Engineer: The target is a transposase IS200-like domain-containing protein from Bacteroidota: MQLTQYYAQFFTATILEWKPLLKEDKYKDIIIESLRFLVKEKRVVVYAFVIMSNHIHLLWQIQAGHTKENVQRDFLKFTGQMIKYDLQKNNTALLDSFLVKAKDRQYQFWERNALSIDLFTEAVLMQKIKYIHQNPVKAGLCNLAETYKYSSAKFYETGKDDFGFTEHVQG

The starting design is a 79-residue minibinder: MKKEELFKAIKEFGDHQIRVLAKIMKEDAEEMREFFDKKFAKRFKRFENVESEEEATDRLLDVFDEVVKEYLEEQRRKR

Structure prediction before any mutation:
Amino acid sequence: MQLTQYYAQFFTATILEWKPLLKEDKYKDIIIESLRFLVKEKRVVVYAFVIMSNHIHLLWQIQAGHTKENVQRDFLKFTGQMIKYDLQKNNTALLDSFLVKAKDRQYQFWERNALSIDLFTEAVLMQKIKYIHQNPVKAGLCNLAETYKYSSAKFYETGKDDFGFTEHVQG
Amino acid sequence: MKKEELFKAIKEFGDHQIRVLAKIMKEDAEEMREFFDKKFAKRFKRFENVESEEEATDRLLDVFDEVVKEYLEEQRRKR
């Protein structure tokens, strides 16, 4: 059954204190795998994304039978947990910089209160897609948006999605 | 959420997490899955009487943390 009653959302999540945790591709790959899972399980449709060293932007639409709150919570918890496991094995010094409650050995990787905004019109949707794709260009990481690996920009330019889960907003 | 749907979600999430974890640790995914399946079976009662998706997720993450610790201890013994 096609879901048609939910609006697309512009979602932003930021690494704690803007630390460049996601600079290494393996941590970006954890985010990619989580998005692929959510799409495969029909919890979301992902229209656009970018993964920066210290934050992400998603344009996605929550599917019937799921809530925005649960999908966002699960996404942030799952990615954080997998990052924790790698840091525990490979970089305990960096892991320690995310410790927020030492008594309980609690770590926090994402800032709280991630931003989520409903997008009501095609014009605003297209504006946010352009914003998402221009993030790496404005950060000086590339000259052309479609050359940044961890972005949907190549999919929109060429029709080829190297990650295999993105859906074009216009069909 | 119905109980059947909750258990299916738990299994699907668990299978996904094992695949990602095996990739990160550069381990054999089937051997890791067999280890995790055995340890989860011993903890199945942890998921009885779950009242919400949030509670189910939290319990699953706790069980995963426990099993990862046991897995890492087992790997140290092989060194």

Where do they meet?

Analyst: Every structure and outcome here is a model's prediction, not an experimental finding. The target's site is mostly helical, with hydrophobic I30, F37, F78, M82 and Y85 among charged residues such as E33, K77, D86 and K89. The binder covers it with helix 1, from E12 to M25, and helix 3, from E53 to V68.

Engineer: Weaker or stronger: the binder with I24K?

Analyst: Weaker, by prediction, so the starting design stays. The binder's I24 rests against target I30, M82 and D86, whereas the lysine candidate cannot be placed reliably. A charge probably suits this largely greasy spot poorly, even with an aspartate nearby.

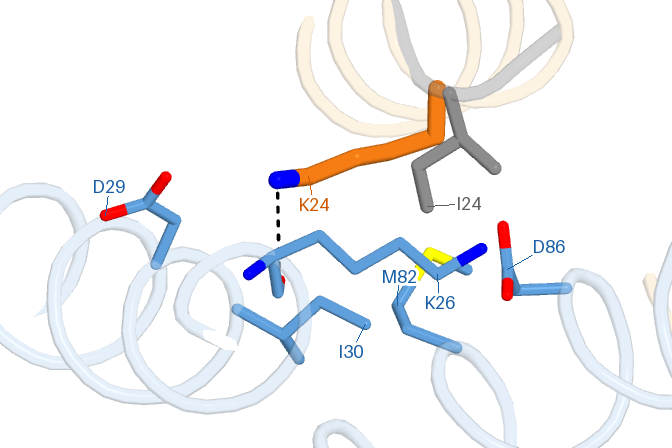
I24K near target I30, M82 and D86, with the old side chain gray, the new one orange and target residues blue. Each close-up shows one of several predicted models, with close polar atoms joined by dashes; only those that persist from model to model count as bonds in the text.

Engineer: Is F64G, in helix 3, favourable or unfavourable for binding?

Analyst: Favourable in the model, making it the best design so far. The phenylalanine only grazes target Q81 and Y85, and glycine just brushes Y85. Elsewhere, binder Q17 leaves target M82, but salt bridges form from binder E53 to target R43 and from binder E54 and D58 to target R73. Removing an underused ring may let the helix settle differently.

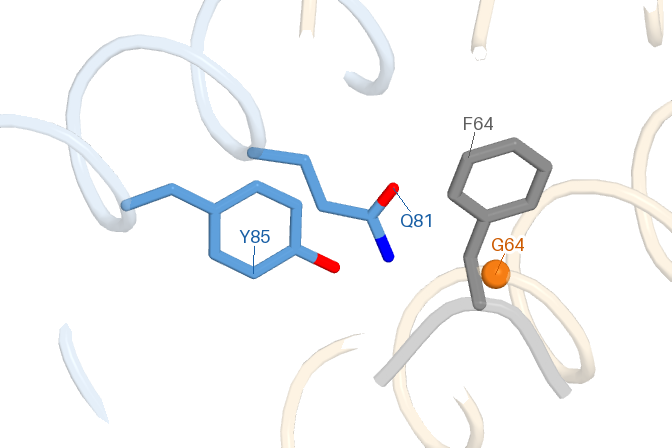
F64G beside target Q81 and Y85.

Engineer: What happens to binding in the L61I variant?

Analyst: It is predicted to go down, so leucine stays. In helix 3, leucine lies against target K77, F78 and Q81, with a backbone hydrogen bond to Q81. Isoleucine loses F78 and that bond. It is similarly hydrophobic but branches nearer the backbone, so shape is the likely problem.

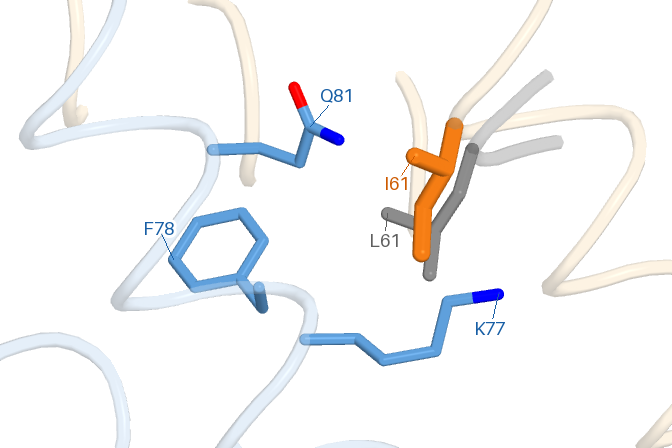
L61I with target K77, F78 and Q81.

Engineer: Weaker or stronger with F13I and E53Y together?

Analyst: Neither, as modelled, and the pair is not kept. Binder position 13 retains target F37 but loses F78, while position 53 trades its salt bridge to target R43 for packing against it. The replacements could each be neutral or could offset one another.

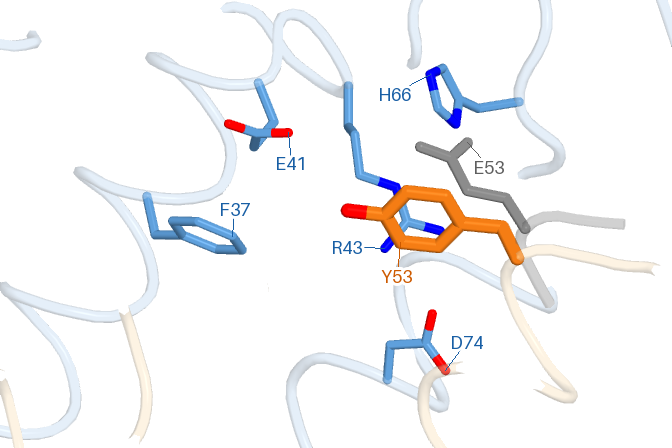
E53Y near target R43, H66 and D74.

Engineer: Are T57I and L61F favourable or unfavourable as a pair?

Analyst: Favourable, by prediction, and both carry forward. Isoleucine sits against target D74 as threonine does, and phenylalanine preserves leucine's contacts with target K77, F78 and Q81. Binder Q17 regains target M82, and binder D65 adds a hydrogen bond to target Q81. The larger side chains may fill the space better, though neither can be credited alone.

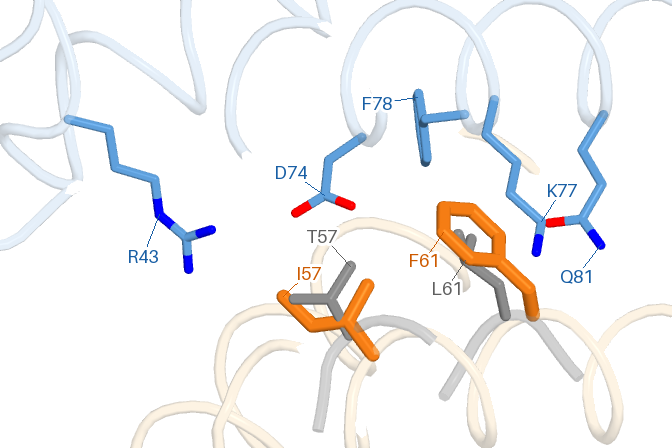
T57I and L61F with target D74, K77, F78 and Q81.

Engineer: What happens to binding with Q17L and L21E?

Analyst: It is expected to fall sharply, so both are dropped. In helix 1, Q17 touches target F78 and M82, and the binder's L21 touches target Y85. With the replacements, no dependable bound arrangement emerges. Burying a carboxylate against the tyrosine ring could be costly, but Q17L may contribute too.

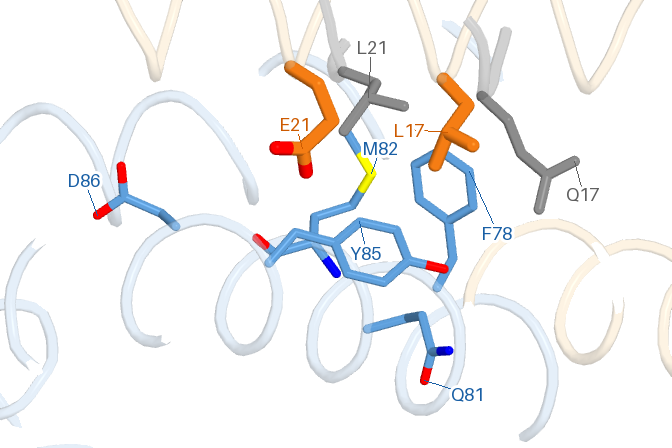
Q17L and L21E near target F78, M82 and Y85.

Engineer: Weaker or stronger: the candidate with K23R, I24M, F61Y and G64D?

Analyst: Weaker in the prediction, and none is kept. Arginine preserves the salt bridge to target E33, but methionine lacks isoleucine's contact with target M82. Tyrosine packs as phenylalanine does, without the backbone hydrogen bond to target Q81. Aspartate bonds to and rests on target Y85, replacing glycine's backbone bond. Either lost contact could matter, as could refilling position 64.

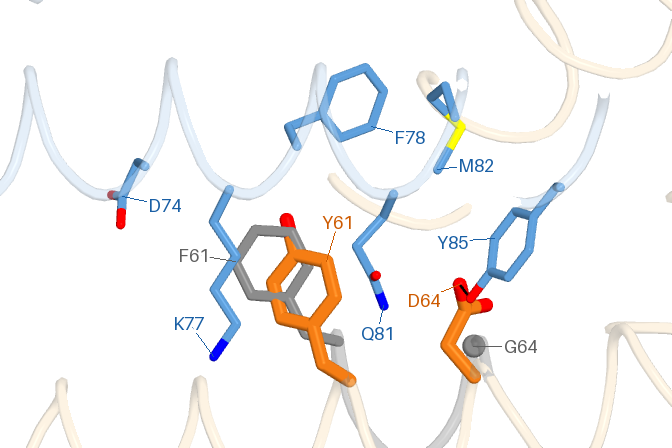
F61Y and G64D with target K77, F78, Q81 and Y85.

Engineer: Is the combination of R19K, L21E, E53L and E54T favourable or unfavourable?

Analyst: Strongly unfavourable, as computed, and it is discarded. The candidate has no trustworthy placement. Beforehand, binder R19 has no stable partner, while L21 meets target Y85, E53 pairs with target R43, and E54 touches target N70 and R73. Both candidates containing L21E fare very badly, which casts suspicion on it without isolating it.

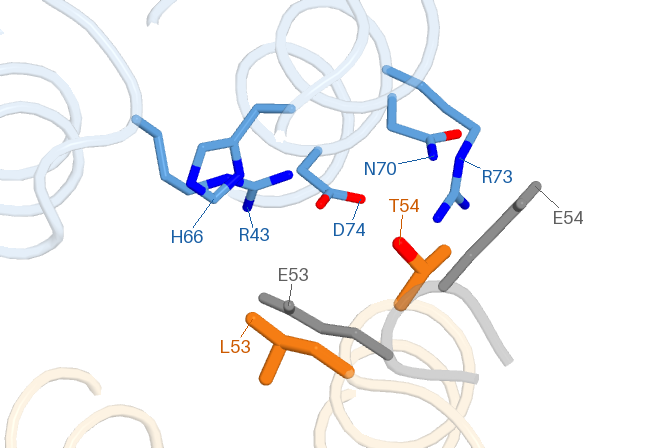
E53L and E54T near target R43, N70 and R73.

Engineer: What happens to binding with H16F, in helix 1?

Analyst: The model has it going down, so histidine stays. Both rings lie against target F37 and F78, and phenylalanine also reaches E33. However, binder Q17 loses target M82 and binder I57 loses target D74. The larger, nonpolar ring may disturb how the helices sit.

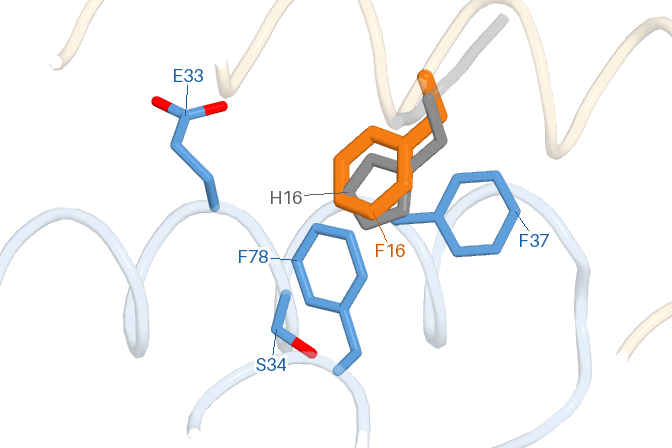
H16F with target E33, F37 and F78.

Engineer: Weaker or stronger with M25L?

Analyst: Neither, by prediction, so the best design so far is unchanged. At the end of helix 1, both side chains touch target K89, and the backbone hydrogen bond to it persists. Leucine adds contact with target D86 to no evident benefit.

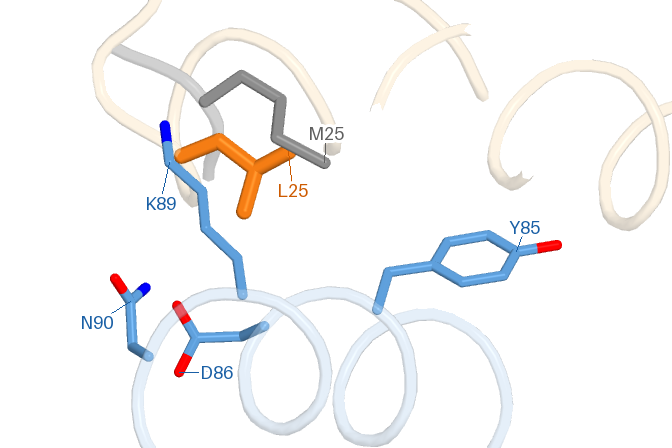
M25L beside target Y85, D86 and K89.

Engineer: Are K26Y and L72Q favourable or unfavourable?

Analyst: Very unfavourable in the model, and neither is kept. The binder's K26, in a loop, only brushes target K89, and the tyrosine only brushes the target's own K26. In helix 3, position 72 shifts from grazing target Q88 and K89 to grazing Y85 and Q88. Such faint contacts do not explain so large a drop.

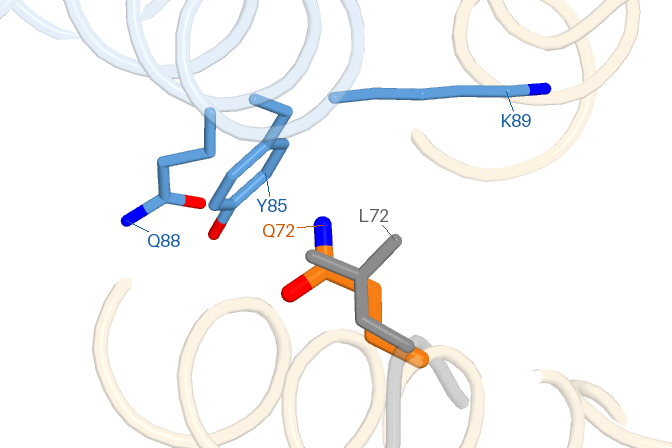
L72Q near target Y85, Q88 and K89.

Engineer: What happens to binding with E12D, M25L, E54K and Q75L?

Analyst: It is predicted to go up, and all four carry forward. Binder position 12 stays near the like-charged target E41, and L25 again adds target D86. Lysine keeps glutamate's contacts with target N70 and R73, despite sharing the arginine's charge. Binder position 75, previously without a steady partner, grazes target K89. Elsewhere, binder L21 gains target M82 and binder E27 pairs with target K89, but poorer candidates show those gains too. M25L alone looks neutral, and the contacts leave the improvement unexplained.

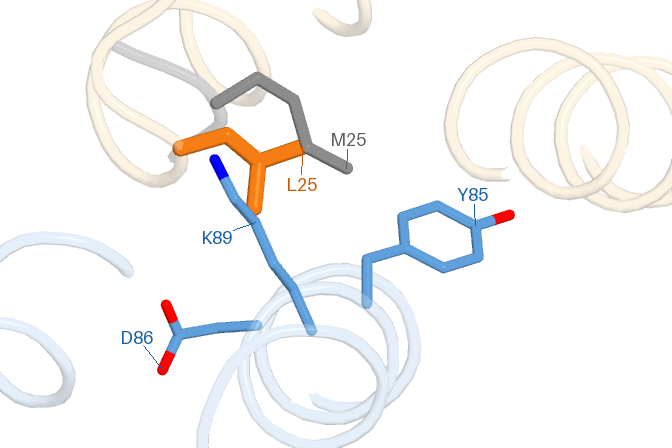
M25L with target Y85, D86 and K89.

Engineer: Weaker or stronger: the binder with D12G and H16Y?

Analyst: Much weaker, as modelled, so both are dropped. Glycine removes the charge near target E41 and makes no lasting contact. Tyrosine keeps target F37 and F78, adding hydrogen bonds to the backbone of E33 and S34. As with H16F, a larger ring gains contacts in a poorer candidate, suggesting limited room, though glycine may also destabilise helix 1.

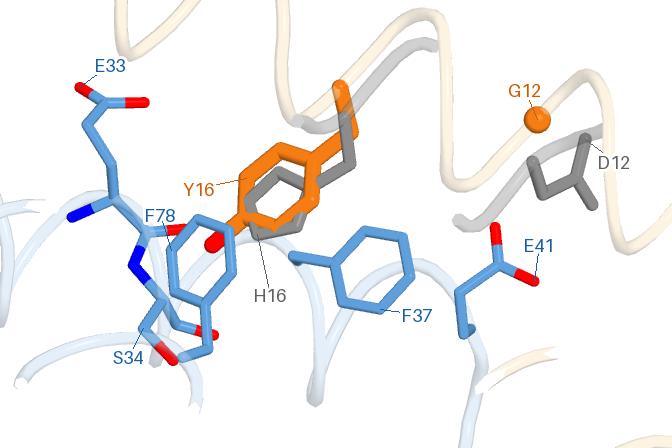
D12G and H16Y near target E33, S34, F37 and E41.

Engineer: Is F61T favourable or unfavourable?

Analyst: Strongly unfavourable, by prediction, so phenylalanine stays. Threonine holds target K77 and Q81 but loses F78, and binder L21 slips off target M82. Isoleucine here also misses target F78, which suggests that reaching that ring matters.

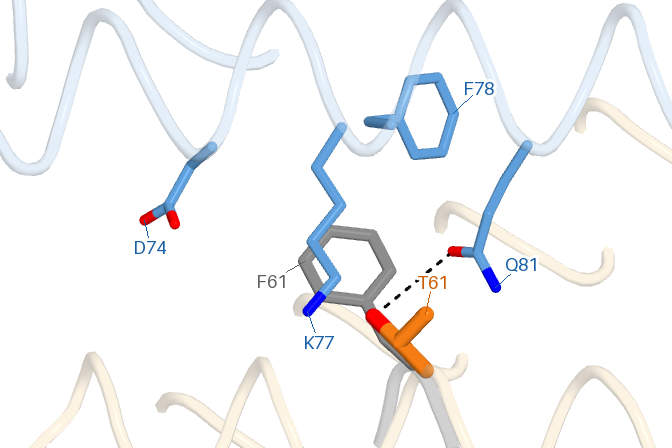
F61T beside target K77, F78 and Q81.

Engineer: What happens to binding in the V68A variant?

Analyst: It is expected to go up, and this becomes the best design so far. Alanine rests on target Y85, as valine does. Binder D65 and L72 now pack against that tyrosine too, although D65 loses a backbone hydrogen bond to it. A smaller side chain plausibly lets helix 3 fit closer around the ring.

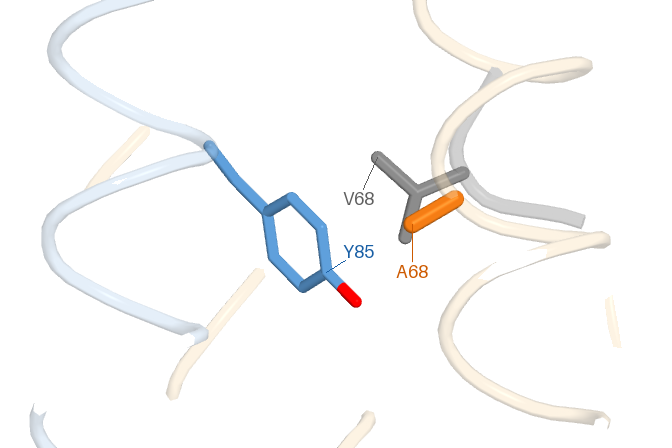
V68A beside target Y85.

Engineer: Weaker or stronger with F13V, E27G, L72F and R76K?

Analyst: Far weaker in the prediction, and none is kept. Valine still touches target F37, but glycine removes the loop's salt bridge to target K89. Phenylalanine at binder position 72 keeps target Y85 and loses Q88, while position 76 has no steady partner either way. Binder L21 also loses target M82. The cost cannot be assigned to one replacement.

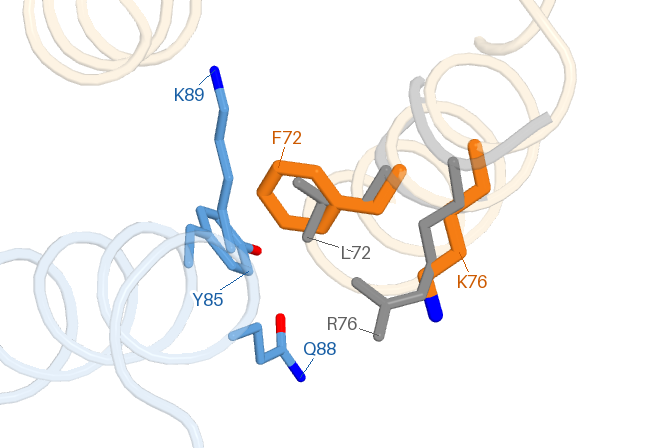
L72F and R76K near target Y85, Q88 and K89.

Engineer: Which design comes out best overall?

Analyst: The one carrying E12D, M25L, E54K, T57I, L61F, F64G, V68A and Q75L. It has a confidently modelled interface and is predicted to be far better than the start: MKKEELFKAIKDFGDHQIRVLAKILKEDAEEMREFFDKKFAKRFKRFENVESEKEAIDRLFDVGDEVAKEYLEELRRKR

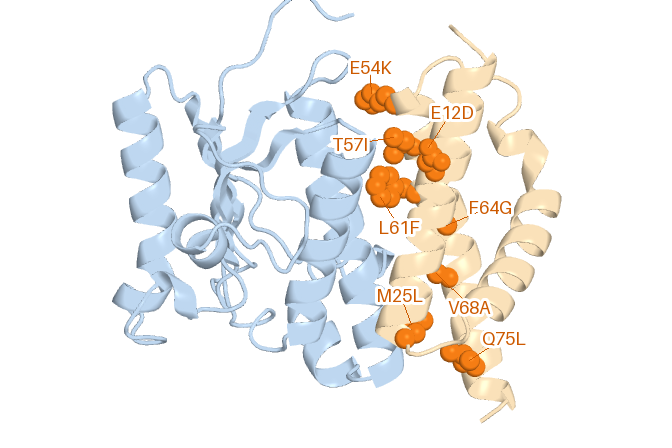
The final complex, with the target pale blue, the binder pale orange and side chains that differ from the start as orange spheres.

Engineer: What does this target want from a binder?

Analyst: The predictions favour a fitted hydrophobic centre. Binder position 61 does best with a side chain that reaches target F78, such as phenylalanine or leucine. Facing target Y85, small residues are preferred, with glycine at 64 and alanine at 68. On helix 1, the favoured design has histidine at 16 against target F37 and F78, and aliphatic residues at 20, 21 and 24 covering target I30, M82 and Y85. Position 25 accepts methionine or leucine.

Around that centre, binder K23, E27, E53, D58 and D65 form salt bridges, though gaining one does not reliably improve a candidate. The predictions argue against lysine at 24, isoleucine or threonine at 61, and larger rings at 16. Glutamate at 21 and replacing leucine at 72 also look risky, but that evidence comes only from combined replacements.